Interviewer: The target is a RimJ/RimL family protein N-acetyltransferase, possibly a single domain of it: MTNTTALLHWRPVPLPEPKTLEGYYICLEPLDAQRQGDDFWITLHGPKADPDLWDFLPYGPFSSREAFNTWLTGHAASTDPLFFAVIDSRSGQAQGLLSLMSIVPEHGSIEIGHVIFGRAMQRTPRATEAVYLLAREAFALGYRRLEWKCDDRNERSRRAAKRFGFSYEGLFRQHRVVKNQSRNTAWFSLLDKEWPECRQAFETWLSPDNFDAHSNQQQRLKVLRMHYRR

The starting binder is a nanobody: QVQLQESGGGLVQAGGSLRLSCAASGSISGFFHMGWYRQAPGKQRELVAVIKAGSTKYADSVKGRFTISRDNAKNTVYLQMDSLRPEDTAVYYCNAYNVYREDLNYWGQGTQVTVSS

Predicted starting complex, target first:
């Protein structure tokens, strides 16, 4: 019964704002189709792009730069999803995007979604930092529940959710129709009471001290989270 | 606890050069970005240059004239100031801030740079 304590001072939380979130390896900027579009066309559709990038997204790959630019411009104007460009601090290149979405201030719930990381940032600290920065922003604003949802067949996304500390909650059967196929949606969450330990694990993992001269991690994020949890 | 100590300020004629140094003591490992700010009499403190992991950023007023660099072995950041102008006259402050922990934001005591015409 102890966790049924009333939320005596609960108030709706603020909406997230389209502002720059500075990281160590990256910067998250509000999405801007004009400023970032050339980079995204190259990093997400160019000859070195990940051919599997679009497999579980409800859009893409785009057959032309014009189709891509239309999509990007529309999404840059959106406030839910609120899109951020992932800018590599070394090169200044836009290498991916992600969003805060399903924003419900009244209940303090919010989702990280539309995660589209170009190949150059995949499996690097930049990808982990992007998720960390949005999670930090959401919990700093007072959100109680951070969500991660994906097609159940999307093994990469399910592994990422678990690695980032999200807990599996269930499967929404026949939840969506995507690219003419039925989608079952796996639901994950990370709670405000879990965030302090997760935050510490993220920050320890992201430290330059956690990487050797060959850029290999010395300790895994899940191991660090288990250490700080107890 | 981090302490920052600036040096290298002084009086120089317009068109001249100075090199500022900022040595950090204490624990500055981790996510610290370092930079230089300046404050002229009667004005607000403004960014001059910042050095991050793998990148640098400069105020428009100093681009092409000032260069920031960092020696990790000496835990020291430098500001090379070339083609100095009288409007560069200010107290120059070294700054180190932790990107993830906003309360870890340290300032030096400042060093005076005076550019005579």
């Amino acid at each position: 019964m102890t966790n049924t304590t009333a939320l005596l001072h609960w108030r709706p939380v603020p909406l997230p704002e389209p502002k720059t979130l500075e990281g160590y390896y990256i910067c998250l900027e509000p999405l801007d189709a004009q400023r970032q579009g050339d980079d995204f066309w190259i990093t997400l559709h160019g000859p070195k792009a990940d051919p599997d990038l679009w497999d579980f997204l409800p859009y893409g790959p785009f057959s032309s730069r014009e189709a891509f630019n239309t999509w990007l411009t529309g999404h840059a104007a959106s406030t839910d999803p609120l899109f951020f460009a992932v800018i590599d601090s070394r090169s200044g290149q836009a290498q991916g995007l992600l969003s805060l979405m399903s924003i419900v201030p009244e209940h303090g719930s919010i989702e990280i979604g539309h995660v589209i990381f170009g190949r150059a940032m995949q499996r690097t600290p930049r990808a982990t930092e992007a998720v960390y920065l949005l999670a930090r922003e959401a919990f700093a604003l007072g959100y109680r529940r951070l969500e991660w949802k994906c097609d159940d067949r999307n093994e990469r996304s399910r592994r990422a959710a678990k690695r980032f500390g999200f807990s599996y909650e269930g499967l929404f059967r026949q939840h969506r129709v995507v690219k003419n196929q039925s989608r079952n949606t796996a639901w994950f969450s990370l709670l405000d009471k879990e965030w302090p330990e997760c935050r510490q694990a993220f920050e320890t993992w992201l430290s330059p001290d956690n990487f050797d001269a060959h850029s290999n991690q010395q300790q895994r994020l899940k191991v660090l989270r288990m250490h700080y949890r107890r | 606890q981090v302490q920052l100590q600036e040096s290298g300020g002084g009086l120089v004629q317009a068109g001249g050069s100075l090199r500022l140094s900022c040595a950090a003591s204490g624990s500055i490992s981790g996510f610290f970005h370092m930079g230089w700010y300046r404050q002229a009499p009667g004005k607000q403190r403004e960014l001059v240059a910042v050095i991050k992991a793998g990148s640098t950023k400069y105020a428009d007023s100093v681009k092409g004239r000032f260069t920031i660099s960092r020696d990790n072995a000496k835990n020291t950041v430098y500001l090379q100031m070339d083609s100095l102008r009288p409007e560069d006259t200010a107290v120059y402050y070294c700054n180190a801030y932790n990107v993830y922990r906003e309360d870890l934001n340290y300032w030096g005591q400042g060093t005076q740079v005076t550019v005579s015409s």

Where is the site?

Designer: It spans target E22 to Y25, C27, S89, R90, E129, Y132, E203 and L206 to D209. Numbering is sequential along each chain, without an antibody scheme. All structures and outcomes here are computed, not measured.

Interviewer: Take binder mutations F31->N/A53->L, in CDR1 and CDR2, with no reliable starting pose to show the old contacts. They would impair recognition. True?

Designer: Not true; predicted recognition improves, making this the baseline. N31 rests against target Y24, and L53 against Y24 and Y25. Leucine plausibly suits those rings, though either mutation could be responsible.

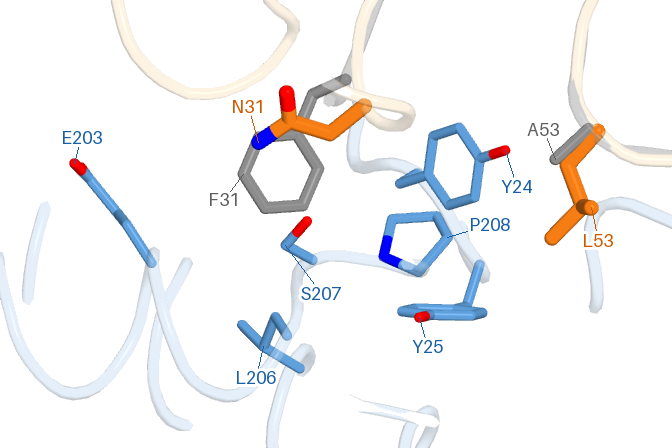
F31->N/A53->L near target Y24, Y25 and P208, with old side chains gray, new ones orange and target residues blue. The close-ups each come from a single predicted structure, whose polar contacts are dashed; the text follows the consensus of the predictions, so the two can differ.

Interviewer: Binder G54 grazes target R90. Does G54->K tend to improve or spoil binding?

Designer: It tends to spoil predicted binding, so the baseline stays. No dependable pose emerges; lysine may be repelled by R90.

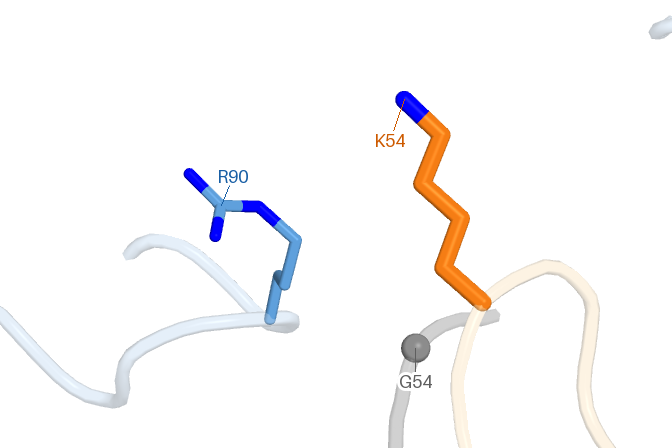
G54->K beside target R90.

Interviewer: Binder G30 makes a backbone hydrogen bond to target Y24, and K52 a salt bridge with target E22. Does G30->L/K52->N weaken binding?

Designer: Yes, greatly, in the prediction. The pose becomes uncertain. Losing the charge pair is a plausible cause, but leucine may contribute.

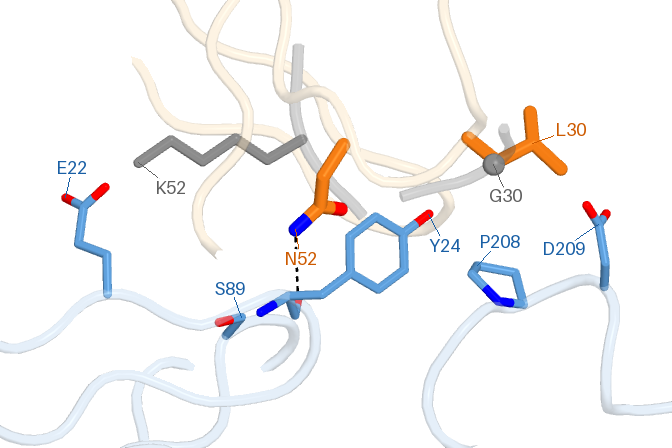
G30->L/K52->N near target E22, Y24 and P208.

Interviewer: Binder V99 lies against target G23 and Y24, with a backbone hydrogen bond to R136, and G30 still bonds to Y24. Which way does G30->N/V99->P move binding?

Designer: Upward, as modelled, and both carry forward. N30 meets target P208, while P99 keeps valine's contacts and adds E22. Binder L53 trades Y24 for P208, and N98 hydrogen-bonds to Y24. Proline may stiffen CDR3 usefully, though its effect isn't isolated.

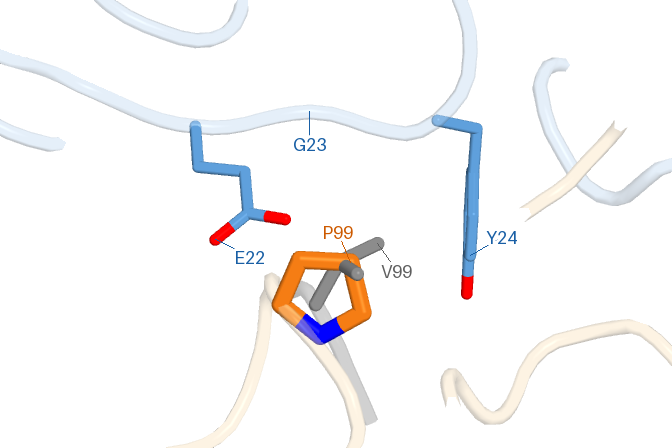
V99->P beside target E22, G23 and Y24.

Interviewer: Binder N31 touches target Y24 and hydrogen-bonds to S207; binder Y97 touches and hydrogen-bonds to E22. Would you expect N31->Y/Y97->H to destabilise the complex?

Designer: Yes, I'd expect severe destabilisation. This candidate can't be placed reliably. Tyrosine might crowd position 31, or the shorter histidine might miss E22.

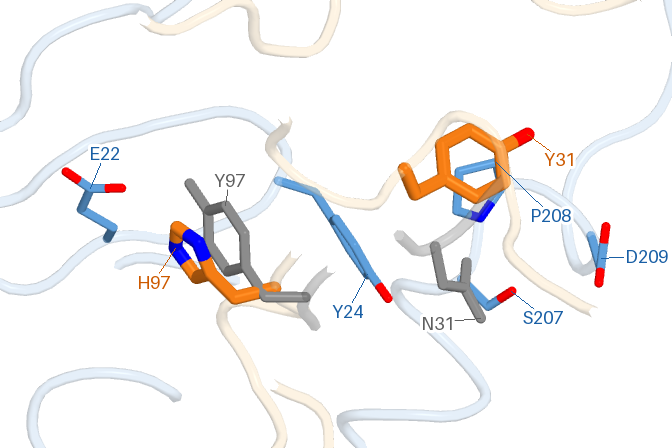
N31->Y/Y97->H near target E22, Y24 and S207.

Interviewer: Binder H33, in CDR1, hydrogen-bonds to target E22. Is H33->V an upgrade over the baseline?

Designer: Yes, a predicted upgrade, and it's kept. Valine only brushes E22 and Y24, but binder K52 now meets Y24 and hydrogen-bonds to the target G23 backbone. N30 gains a backbone bond to Y24, while N98 loses its bond there. The smaller side chain may let its neighbours settle closer.

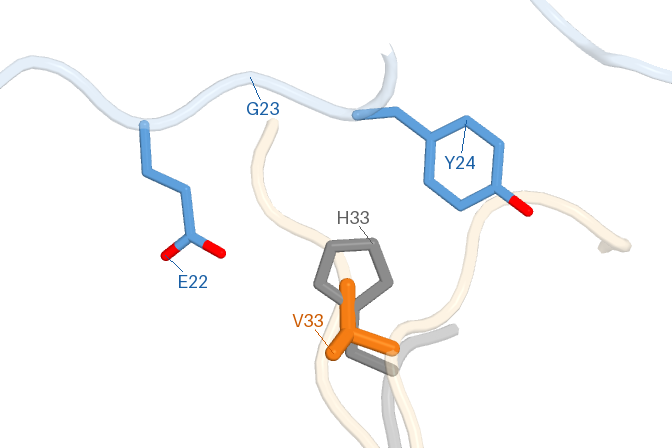
H33->V beside target E22, G23 and Y24.

Interviewer: Binder N98, in CDR3, now has no consistent contact. N98->Y would impair recognition. True?

Designer: Not true; computed recognition improves, giving a new baseline. Y98 lies against target P208 and D209 and hydrogen-bonds to D209, probably thanks to its longer reach. The pose shifts: binder K57 forms a salt bridge with E22, V33 meets Y24 and P99 meets P208, while N30 loses its contacts.

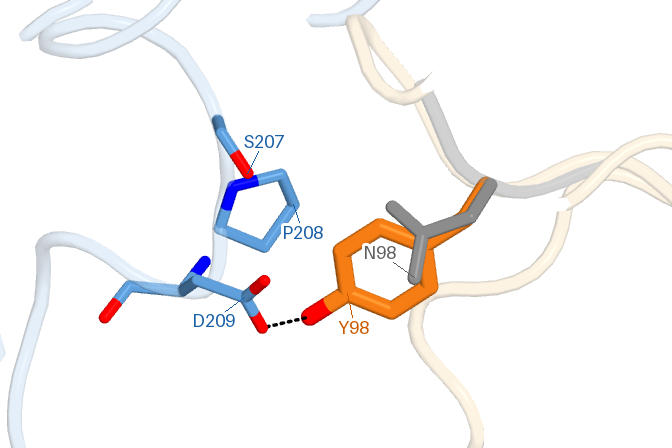
N98->Y near target S207, P208 and D209, with the binders overlaid.

Interviewer: Binder N31 touches target P208, and L53 touches target Y24 and R90. Does N31->R/L53->W improve or spoil binding?

Designer: It's predicted to spoil it. Both positions keep their partners, and W53 adds Y25 and a hydrogen bond to Y24's backbone. The contacts don't explain the decline.

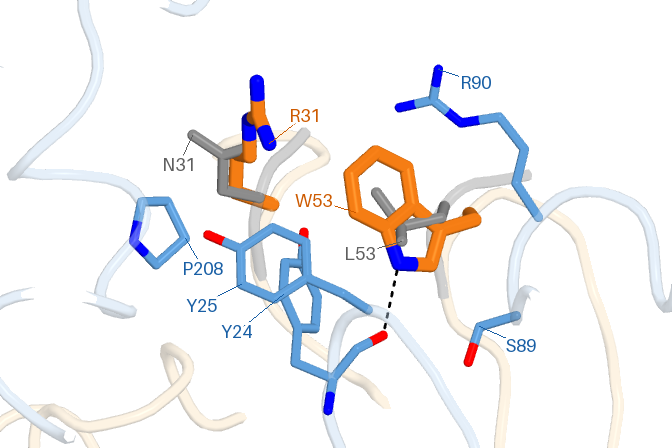
N31->R/L53->W near target Y24, Y25, R90 and P208.

Interviewer: Binder P99 sits against target Y24 and P208. Does P99->I weaken binding?

Designer: Yes, predicted binding falls sharply. Isoleucine keeps both contacts, but neighbouring Y98 loses its hold on P208 and D209. That suggests proline shapes the loop to present Y98.

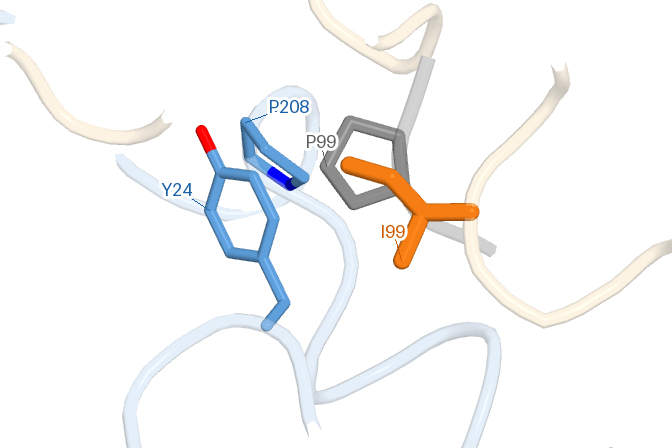
P99->I beside target Y24 and P208.

Interviewer: Binder S55, in CDR2, hydrogen-bonds to the target S89 backbone, and Y98 engages P208 and D209. Which direction does S55->A/Y98->N take binding?

Designer: Downward, in the prediction. A55 touches target R90, and N98 finds no lasting partner. The pose shifts, losing K57's salt bridge. This undoes gains that came with tyrosine, which probably explains at least part of the drop.

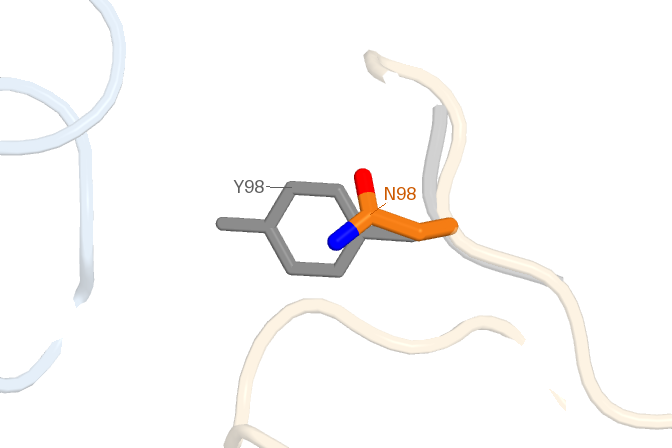
Y98->N, with the binders overlaid and no target residue near enough to draw.

Interviewer: Binder N31 and P99 both touch target P208, with P99 also on Y24. Would N31->L/P99->W destabilise the complex?

Designer: Yes, the modelled complex is much less stable. L31 keeps P208 and adds a backbone bond to Y24. W99 covers target E22, G23 and Y24 but leaves P208, and Y98's hydrogen bond to D209 disappears. Removing proline may again disturb the loop, though leucine could share the blame.

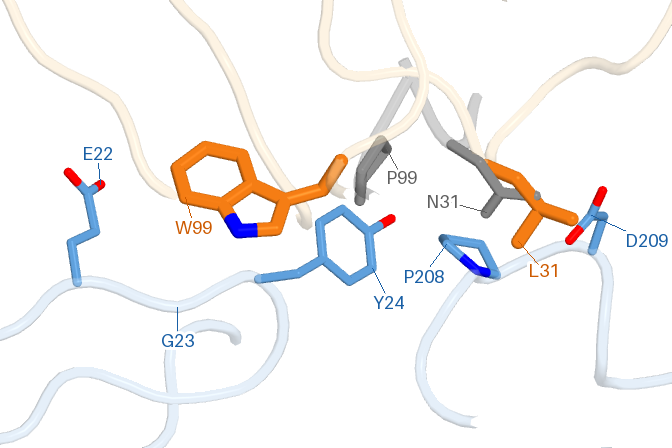
N31->L/P99->W near target E22, Y24, P208 and D209.

Interviewer: Binder K52 engages target E22, G23 and Y24, while Y98 holds P208 and D209. Is K52->G/Y98->H an upgrade?

Designer: No, it's a steep predicted downgrade, without a trustworthy pose. Glycine removes the charged side chain and histidine is shorter than tyrosine, so both patches may suffer.

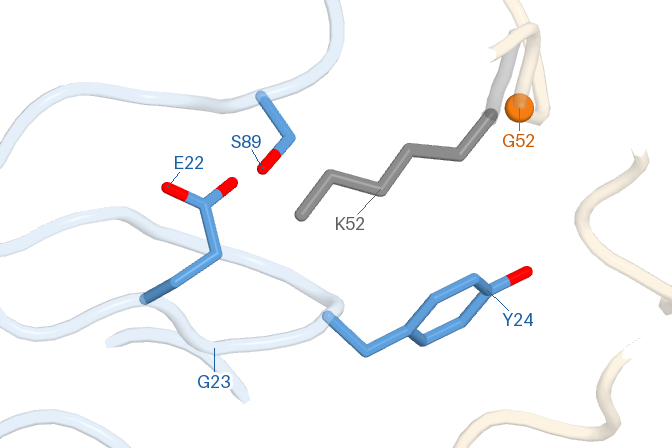
K52->G overlaid on the baseline pose, near target E22, G23 and Y24.

Interviewer: Binder Y98 and P99 together cover target Y24, P208 and D209. Y98->K/P99->R would impair recognition. True?

Designer: True, predicted recognition is badly impaired, and placement is uncertain. Lysine could in principle pair with D209, but charge probably can't replace the two rings' packing and shape.

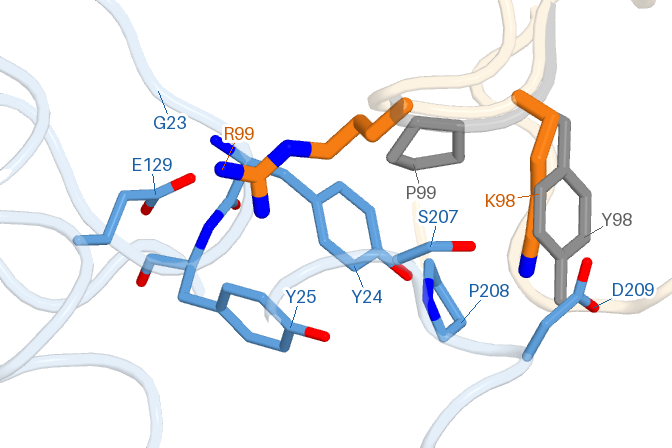
Y98->K/P99->R overlaid on the baseline pose, near target Y24, P208 and D209.

Interviewer: Binder N31 and Y98 share target P208, and Y98 bonds to D209. Does N31->D/Y98->N help or spoil binding?

Designer: It spoils computed binding heavily. In a shifted pose, D31 keeps P208 and both new residues hydrogen-bond to target Y24, but K57's salt bridge goes. Losing tyrosine likely hurts, and aspartate may be unwelcome near this site's acids.

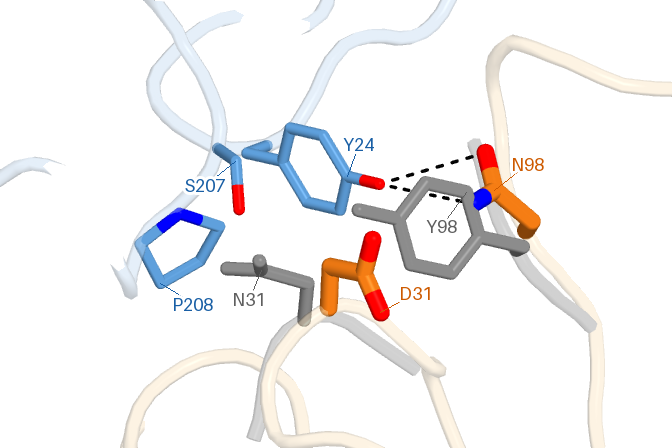
N31->D/Y98->N near target Y24, S207 and P208, with the binders overlaid.

Interviewer: Binder R101, in CDR3, forms a salt bridge with target D209, while N31 touches P208. Does N31->D/R101->N weaken binding?

Designer: Yes, by a wide predicted margin, leaving no clear pose. Both mutations make the binder more negative, which probably suits the D209 region poorly.

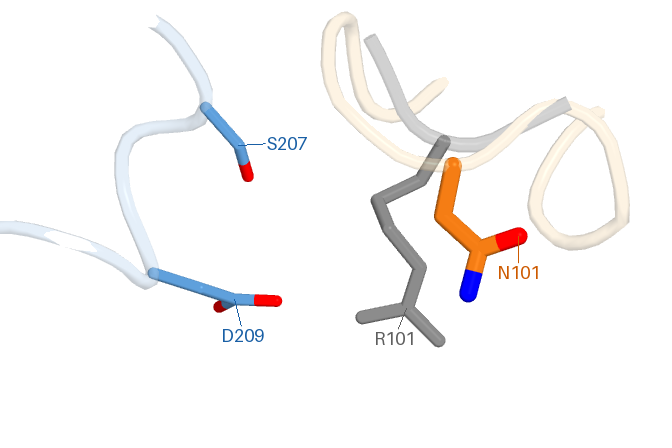
R101->N overlaid on the baseline pose, near target S207 and D209.

Interviewer: Binder L53 touches target Y24 and R90. Binder Y100 hydrogen-bonds to target E129 and nestles against Y132, E203, L206 and S207. Which way does L53->R/Y100->R move binding?

Designer: Far downward, as predicted, with no reliable placement. Arginine at 53 may repel R90, and at 100 it may fit poorly where the aromatic ring sits.

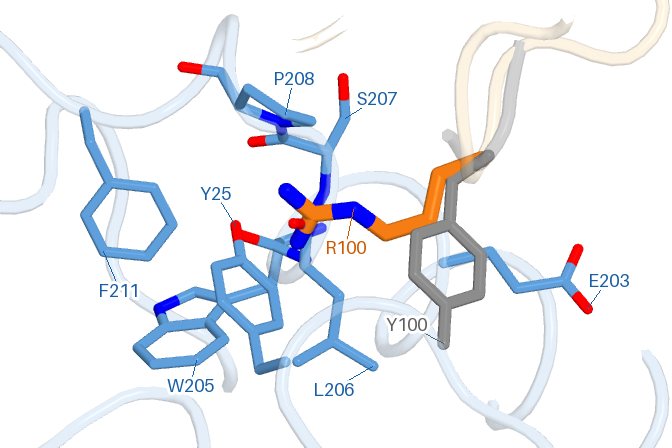
Y100->R overlaid on the baseline pose, near target E203, L206 and S207.

Interviewer: Which candidate comes out best overall?

Designer: The one carrying G30->N/F31->N/H33->V/A53->L/N98->Y/V99->P. It is predicted to bind far better than the start, with a confidently modelled interface.

Its sequence is: QVQLQESGGGLVQAGGSLRLSCAASGSISNNFVMGWYRQAPGKQRELVAVIKLGSTKYADSVKGRFTISRDNAKNTVYLQMDSLRPEDTAVYYCNAYYPYREDLNYWGQGTQVTVSS

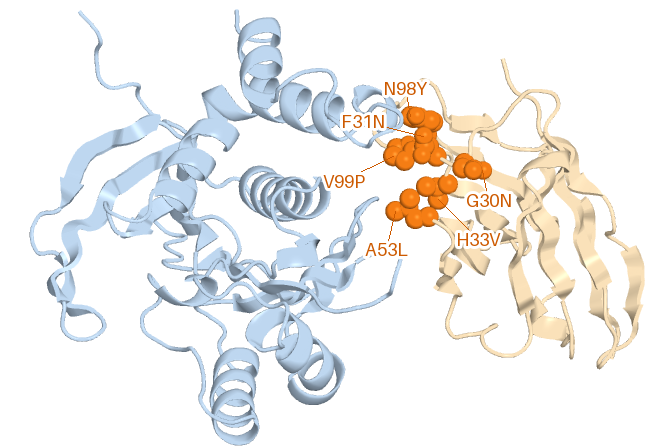
The whole final complex, with the target pale blue, the binder pale orange and side chains that differ from the start as orange spheres.

Interviewer: What does this target want from a binder?

Designer: The predictions favor positive charges facing its acids: binder K52 and K57 at target E22, and binder R101 at target D209. In CDR3 they favor tyrosine at 98 against P208 and D209, proline at 99 apparently positioning it, and tyrosine at 100 reaching E129 and Y132.

Around target Y24, R90 and P208, they favor modest side chains, namely binder V33, L53 and N31, with S55 bonding to the target S89 backbone. Single mutations support V33, Y98 and P99; the other preferences rest on contacts or paired changes.

They argue against lysine at 54, and more tentatively against bulk or negative charge at 31 and tryptophan or arginine at 53. Above all, avoid stripping the salt bridges or replacing the tyrosine, proline, tyrosine run at 98 to 100.